The starting design was a 73-residue helical minibinder that lay with its first and third helices against a GlxA family transcriptional regulator with an amidase domain, from Burkholderiaceae. The target sequence may represent just one domain of that protein. Every structure and binding effect described here was computed, not measured.

Target sequence: MIAIQQYMLDNLAVEHTLASLAERAHMSARNMTRLFSKECGIRPTLFLNNARIDAARRYLESTDLPLRDIARWCGFDGTDGLRRTFQRRLQINPADYRSRFRSADSPDRRQDVVAHAR

Starting binder: SNFLNNVPSRQLQKLLVEYIRKYKKYMSEEDKKLLEKLRKAAEDPEKRQEAMDELFRLARKLRRKEREEKAKQ

Computed backbone of the complex, before any changes:
């Protein structure tokens, strides 16, 4: 399952389904999901969402890139998709998140926020 | 979960390098050499995570320099 993890990480903006990931792994969706969960500790879809959120957080903290660009490159369904996922997972909208970190450069804070948002 | 330790995609690396290059006029010669070193290191999957961490730090440094220069004007 490391190859499937790496494939998702290298292709965050690609639409992945359990079916497409299972086809790449040359197994059924049920077997791929079971194996992935056993080896990685979480389901494939949650792994992908976590990776997308992590990438978006880093760009929000470190750059002035527009939310639209961050959403597109990280694989969210537009700015609305990014906002909904941030609100659901982190209980904050992306613009407010960026505002809090713009002058602080507080990388260790990301670990605490991510751990509690799941 | 290892969110913060995930290897970033090659597409995200390219975007970050392009973003940093927009701050060229605030880069010292040492910053320019560091950017090129990190860009090359990030092409290697085994070194990509550490290189990307350093690229994000460089981006923050340059943005801070820009804000300071604009505050003088």
């Amino acid at each position: 399952m490391i190859a499937i993890q790496q494939y998702m990480l290298d292709n965050l903006a690609v639409e992945h389904t359990l079916a497409s990931l299972a086809e790449r792994a040359h197994m059924s969706a049920r077997n791929m999901t079971r194996l992935f969960s056993k080896e990685c500790g979480i389901r494939p879809t949650l792994f992908l969402n976590n990776a997308r959120i992590d990438a978006a957080r880093r760009y929000l903290e470190s750059t002035d890139l527009p939310l639209r660009d961050i959403a597109r490159w990280c694989g969210f369904d537009g700015t609305d998709g990014l906002r909904r996922t941030f609100q659901r997972r982190l209980q904050i909208n992306p613009a407010d998140y960026r505002s809090r970190f713009r002058s602080a450069d507080s990388p260790d804070r990301r670990q605490d926020v991510v751990a509690h948002a799941r | 979960s290892n969110f913060l330790n995930n290897v970033p995609s090659r597409q995200l690396q390219k975007l970050l390098v392009e973003y940093i290059r927009k701050y060229k006029k605030y880069m010292s010669e040492e910053d320019k050499k560091l950017l090129e070193k990190l860009r090359k290191a990030a092409e290697d999957p085994e070194k990509r995570q550490e290189a990307m961490d350093e690229l994000f730090r460089l981006a923050r440094k340059l943005r801070r320099k820009e804000r300071e220069e604009k505050a003088k004007q």

In the binder's first helix, Q11, L12, L15 and L16 covered a hydrophobic patch formed by target Y59, L65 and W73, while Y19 reached the target loop around T63 and D64. From the third helix, F56 rested against target R58, Y59 and S62, and R48 and D53 formed salt bridges with target D10 and R58, respectively. Below, residues belong to the binder unless identified as the target's.

## Step 1: Positions 4, 16 and 56

The mutations were L to Y at position 4, L to M at position 16 and F to V at position 56. L4 had grazed target D54 and R57, while L16 and F56 both contacted target Y59. The combination was predicted to be damaging, and no reliable binding mode emerged. Valine may have been too short to replace the phenylalanine ring, although its effect was not isolated.

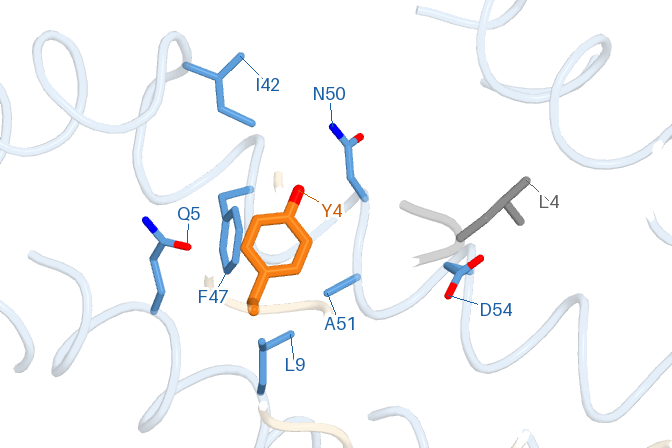
L to Y at position 4, overlaid on the earlier pose near target N50, A51 and D54, with the old side chain gray, the new one orange and target residues blue. Dashes in these pictures mark polar contacts in a single prediction; the text follows the consensus of the predictions, so the two can differ.

## Step 2: Positions 3, 6 and 16

This step combined F to M at position 3, N to S at position 6 and L to V at position 16. F3 had leaned on target N50 and A51, L16 had met target Y59, and N6 had no regular partner. The variant was inferior by the score. Its placement was uncertain, perhaps because two hydrophobic contacts were altered at once.

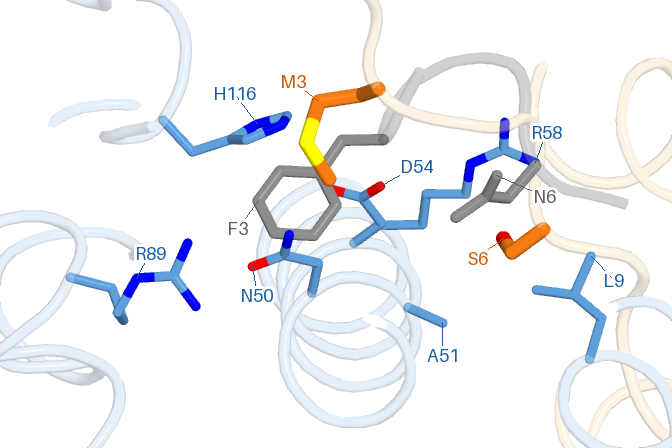
F to M at position 3 and N to S at position 6, with target N50, A51 and D54.

## Step 3: Positions 6, 7 and 49

Three residues lacking consistent target contacts changed: N to S at position 6, V to S at position 7 and Q to H at position 49. The set was predicted to be advantageous and gave the best design so far. The binder shifted, bringing S7 lightly against target D10 and N11, and H49 near target R58. P8 gained packing against target A13 and V14, and Y19 a hydrogen bond to target D64, so the benefit may have come from repositioning.

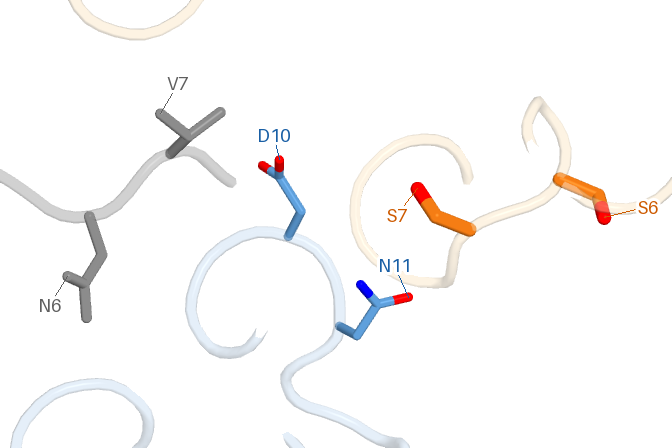
V to S at position 7 and N to S at position 6 beside target D10 and N11, with the old binder overlaid on the new pose.

## Step 4: Positions 18, 56 and 63

Next came E to Y at position 18, F to L at position 56 and R to M at position 63. E18 had no stable partner, F56 lay against target R58, Y59 and S62, and R63 paired with target D64. The result was far inferior by the score and could not be placed reliably. Losing a salt bridge while shrinking a central side chain may have been too much.

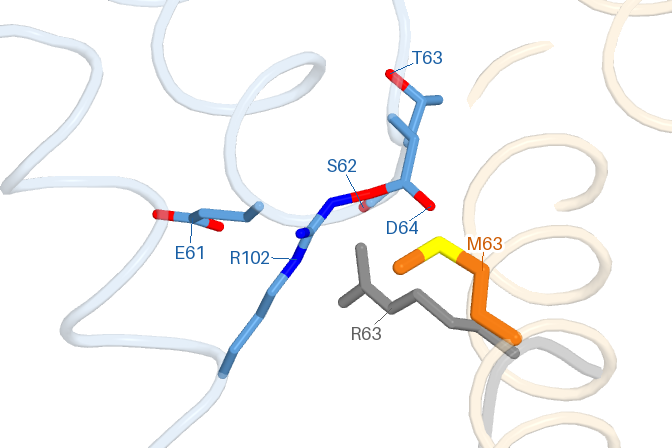
R to M at position 63, with target E61, S62, D64 and R102.

## Step 5: Positions 11, 16 and 53

The variant carried Q to R at position 11, L to K at position 16 and D to W at position 53. The original residues had engaged target W73, Y59 and R58, respectively. These mutations were predicted to be strongly damaging, leaving no convincing complex. Plausibly, lysine put charge beside a hydrophobic patch while tryptophan removed the acidic partner of target R58.

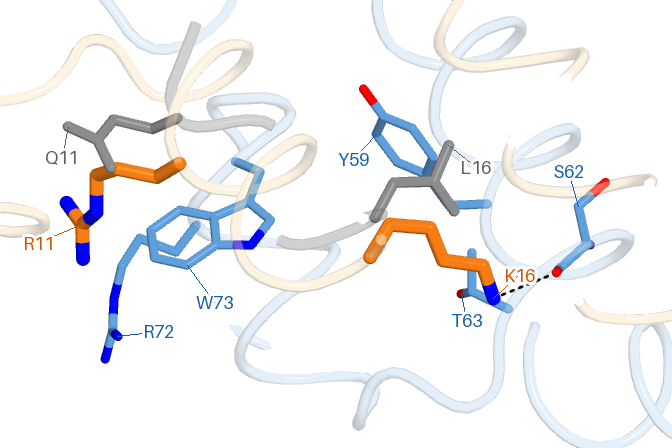
L to K at position 16 and Q to R at position 11, with target Y59 and W73.

## Step 6: Positions 9, 16 and 52

S to G at position 9 accompanied L to A at position 16 and M to R at position 52. S9 had hydrogen-bonded to the target backbone at L9 and D10, L16 had contacted target Y59, and M52 had brushed target R58 and Y59. By the score, the variant was much inferior, and its pose was unresolved. Glycine may have loosened the helix, and arginine may have repelled target R58.

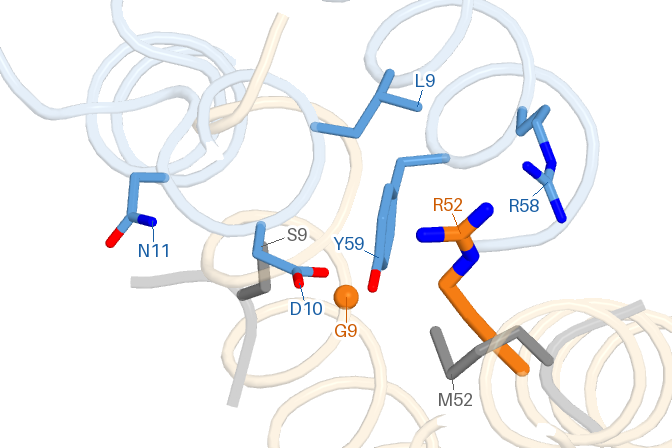
S to G at position 9 and M to R at position 52, overlaid on the earlier pose near target D10, R58 and Y59.

## Step 7: Positions 48 and 60

Two arginines were replaced, R to Q at position 48 and R to N at position 60. R48 had formed a salt bridge with target D10, and R60 a hydrogen bond with target S62. The pair was predicted to be severely damaging. No dependable pose remained, suggesting that at least one site needed arginine's reach or charge.

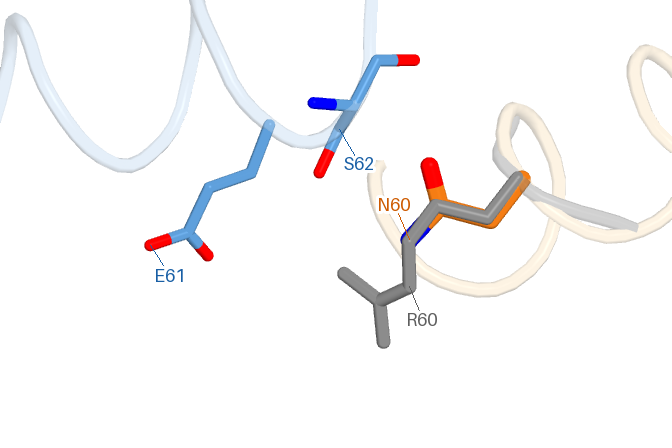
R to N at position 60, overlaid on the earlier pose beside target E61 and S62.

## Step 8: Positions 7, 8 and 52

This step introduced S to A at position 7, P to L at position 8 and M to E at position 52. P8 had rested on target N11, A13 and V14, whereas S7 and M52 made only glancing contacts. The mutations were predicted to be tolerated, with essentially no change, and were not kept. In a shifted pose, L8 met target A55 and Y59, and E52 formed a salt bridge with target R58. Losses elsewhere, including Q11 against target W73, may have cancelled these gains.

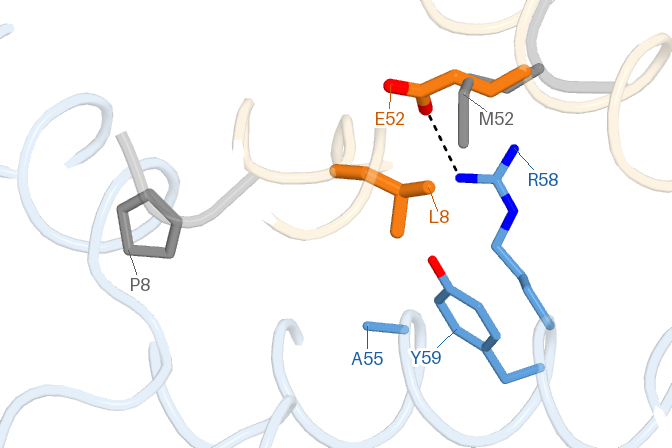
P to L at position 8 and M to E at position 52 near target A55, R58 and Y59, with the old binder overlaid on the new pose.

## Step 9: Positions 11, 53, 59 and 60

The mutations were Q to R at position 11, D to L at position 53, A to P at position 59 and R to K at position 60. Q11 had touched target W73, D53 had paired with target R58, and A59 and R60 bordered target S62. The design was far inferior by the score, with no trustworthy placement. Proline probably disturbed the third helix, and leucine could not preserve the salt bridge.

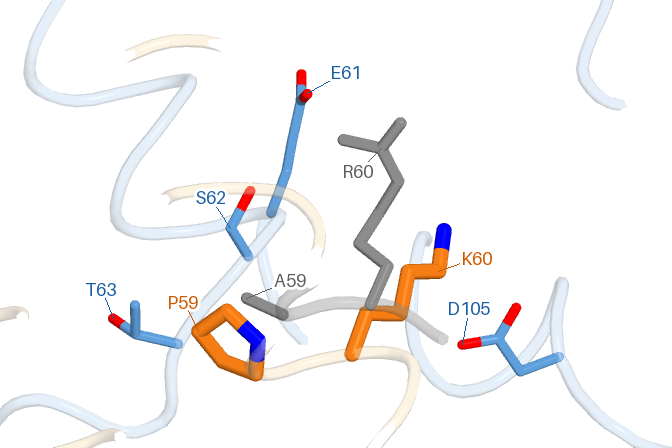
R to K at position 60 and A to P at position 59, with target E61, S62 and T63.

## Step 10: Positions 8, 12, 56 and 63

P to M at position 8 and L to I at position 12 were joined by F to L at position 56 and R to F at position 63. P8 had contacted the target loop around A13, L12 and F56 had shared target Y59, and R63 had paired with target D64. Together they were predicted to be highly damaging. Without a credible pose, the contacts could not single out a cause.

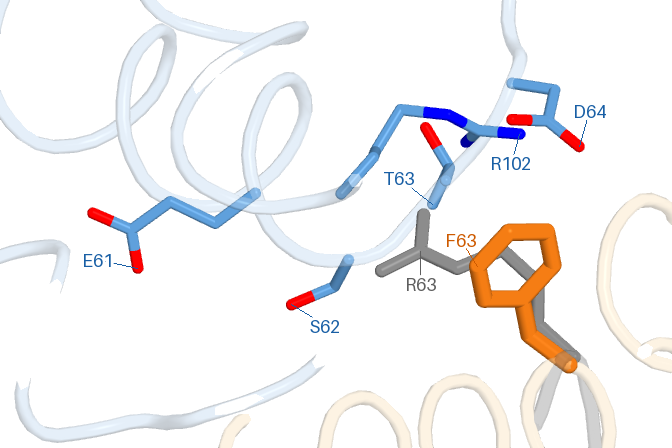
R to F at position 63, overlaid on the earlier pose near target S62, D64 and R102.

## Step 11: Positions 11, 63 and 67

Here the changes were Q to R at position 11, R to H at position 63 and R to K at position 67. The old partners included target W73, D64 and the R102 backbone, respectively. The score placed the variant as inferior, and its binding mode was unclear. Arginine at position 11 had now appeared in three losing sets, hinting at a poor fit, though it was never tested alone.

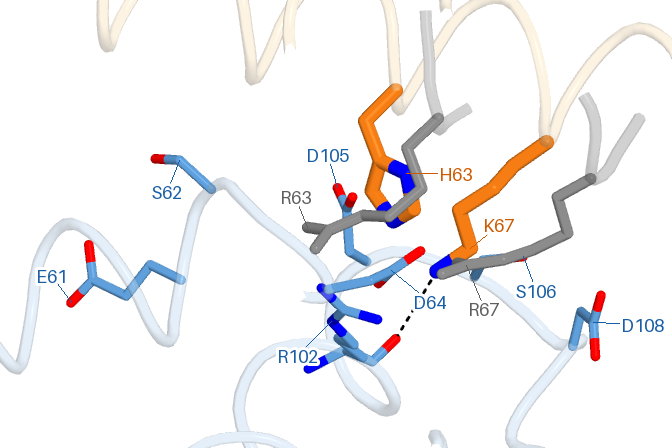
R to H at position 63 and R to K at position 67, with target D64, R102 and D105.

## Step 12: Positions 8, 18 and 56

This variant combined P to L at position 8, E to Y at position 18 and F to L at position 56. P8 had lain on target N11, A13 and V14, and F56 on target R58, Y59 and S62, while E18 lacked a partner. It was superior by the score, and all three mutations were carried forward.

L56 retained the same partners, and Y18 just reached target D64. As the pose shifted, S7 and L8 made backbone hydrogen bonds with target D10, which S9 released, and Q11 replaced L12 in hydrogen-bonding to target Y59. Removing proline frees a backbone NH, which may have helped, although L8 had settled elsewhere in step 8. Y18 and L56 had both featured in step 4, so the accompanying mutations evidently mattered.

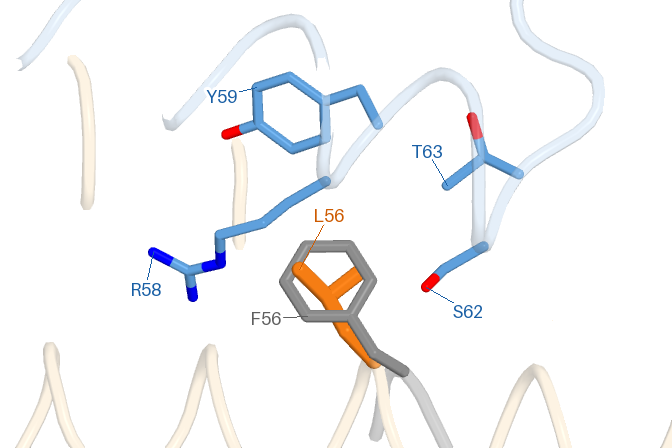
F to L at position 56, with target R58, Y59 and S62.

## Step 13: Positions 11, 14, 15 and 59

The step made four mutations: Q to F at position 11, K to N at position 14, L to M at position 15 and A to K at position 59. The first three residues had surrounded target W73, and A59 had skimmed target S62. The set was predicted to be very damaging and yielded no reliable complex. Phenylalanine could not supply glutamine's side-chain hydrogen bonds, and packing around the tryptophan may also have suffered.

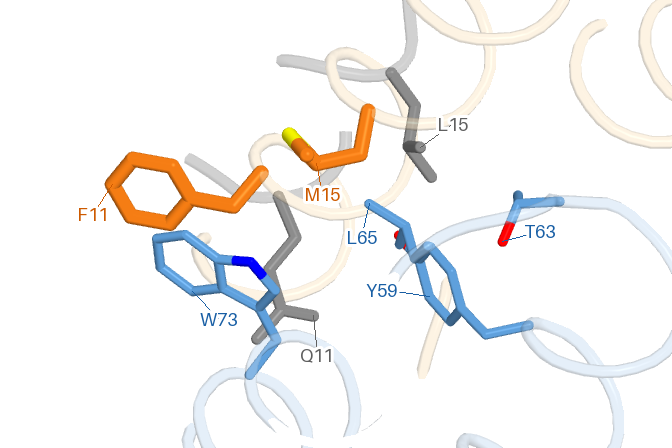
Q to F at position 11 and L to M at position 15, with target Y59, L65 and W73.

## Step 14: Positions 32 and 63

K to R at position 32 was paired with R to M at position 63. K32 had no lasting target contact, whereas R63 now hydrogen-bonded to the target backbone at E61 and S62 and formed a salt bridge with target D105. The pair proved inferior by the score. R32 remained unengaged, M63 made only faint contacts, and S7 lost its hydrogen bond to target N11. The missing polar contacts of R63 were the likelier cause.

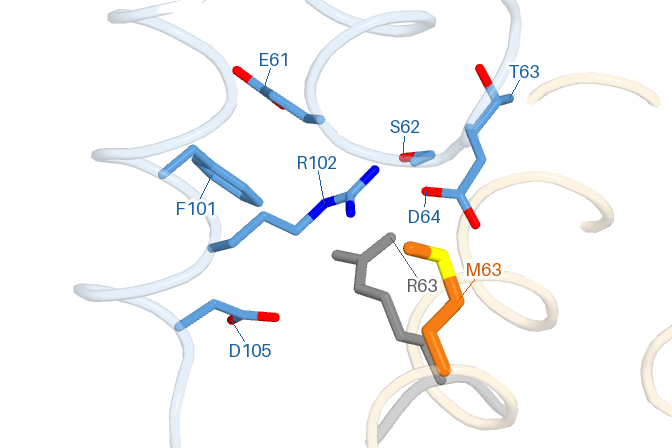
R to M at position 63, with target E61, S62 and D105.

## Step 15: Positions 11, 53 and 63

Q to N at position 11 and D to S at position 53 accompanied R to M at position 63. Q11 had hydrogen-bonded to target Y59 and the W73 backbone, while D53 and R63 had paired with target R58 and D105. This combination was predicted to be strongly damaging. N11 merely rested on target W73, S53 hydrogen-bonded to target R58, and M63 lay against target S62 and T63. Giving up two salt bridges together probably contributed.

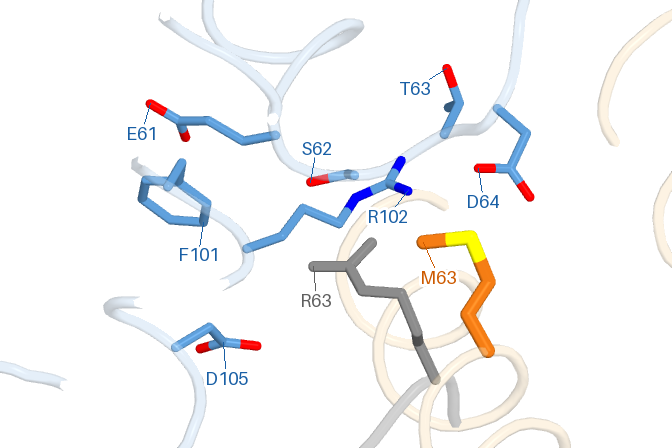
R to M at position 63, with target S62, T63 and D105.

## Step 16: Positions 11, 12, 14 and 63

Q to N at position 11 and R to M at position 63 returned, now with L to I at position 12 and K to A at position 14. Q11 and K14 had contacted target W73, R63 had paired with target D105, and L12 no longer had a regular partner. The set was predicted to be advantageous and became the best design so far.

N11 and A14 both lay against target W73, with N11 hydrogen-bonding to its backbone, while I12 stayed unengaged. M63 covered target S62, T63 and D64. S7 and Y18 gained hydrogen bonds to target L12 and D64, respectively, although Y19 lost one to target S62. The contrast with step 15 suggested that retaining D53 mattered, but I12 or A14 could also explain it.

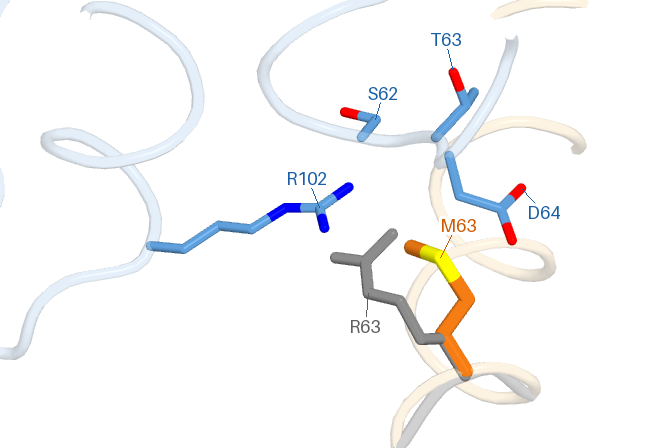
R to M at position 63 near target S62, T63 and D64, with the old binder overlaid on the new pose.

## Step 17: Positions 6, 11 and 19

The mutations were S to H at position 6, N to V at position 11 and Y to N at position 19. S6 had touched target D10, N11 had bonded to the target W73 backbone, and Y19 had engaged target T63 and D64. By the score, the result was far inferior, and no pose was convincing. Valine lacks a polar side chain, and asparagine may have been too short to replace tyrosine.

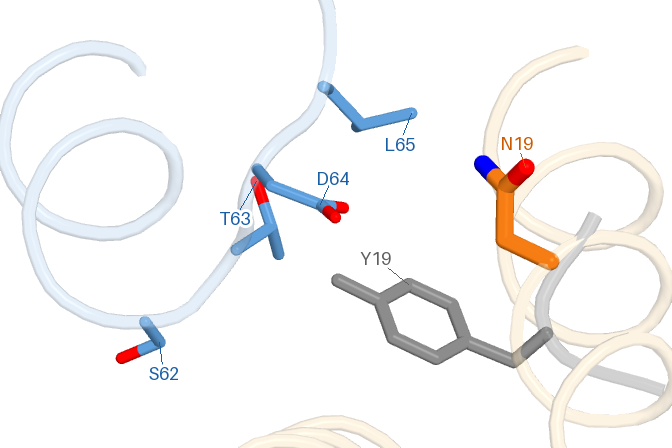
Y to N at position 19, overlaid on the earlier pose near target T63, D64 and L65.

## Step 18: Positions 16 and 24

L to I at position 16 was combined with K to G at position 24, neither residue then being in steady contact with the target. The pair was predicted to be advantageous and was kept. The new residues were likewise unengaged, but Y18 gained a hydrogen bond to the backbone of target D64, and Y23 packed against that aspartate. An indirect adjustment of the first helix was possible, but contacts at the mutated sites did not explain the gain.

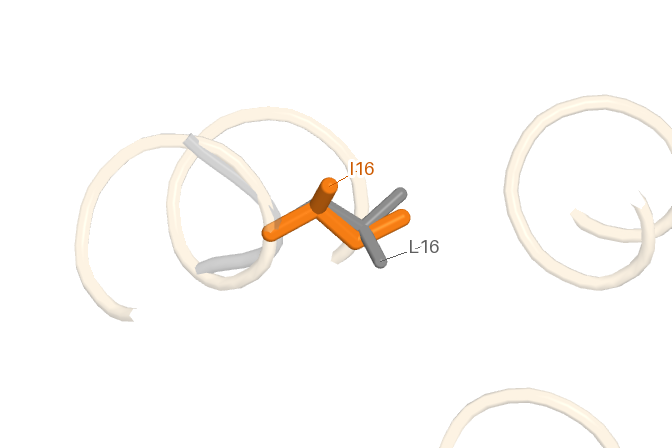
L to I at position 16, with no target residue near enough to be drawn.

## The resulting design

The design from step 18 was the best overall, far superior to the start by the score and with a confidently modelled interface.

Final binder: SNFLNSSLSRNIQALIVYYIRKYGKYMSEEDKKLLEKLRKAAEDPEKRHEAMDELLRLARKLMRKEREEKAKQ

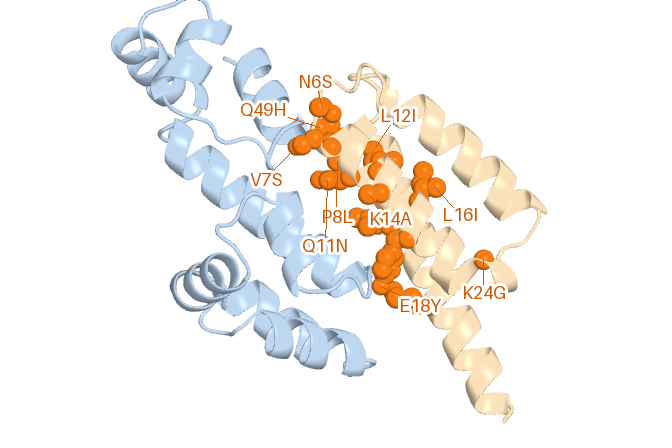
The final complex, with the target pale blue, the binder pale orange and side chains that differ from the start as orange spheres.

The predictions favored a binder whose first helix began against target D10, using the backbones of S7 and L8, with support from R48 and H49. Around target W73 they favored an amide side chain at position 11 and hydrophobic packing from L15, with alanine sufficient at position 14. Target D64 was best served by hydrogen-bonding tyrosines at positions 18, 19 and 23 and a positive charge at position 22.

On the third helix, the preferred arrangement had an acid at position 53 facing target R58, hydrophobic residues at positions 52 and 56 over target Y59, and arginine at position 60 reaching target S62. Methionine at position 63 suited only one of the combinations tried. The predictions disfavored sets that removed the charges at positions 48 or 53, placed arginine or a hydrophobic residue at position 11, shortened Y19, or put proline in the third helix. Because mutations always came in groups, these preferences applied more firmly to combinations than to any single residue.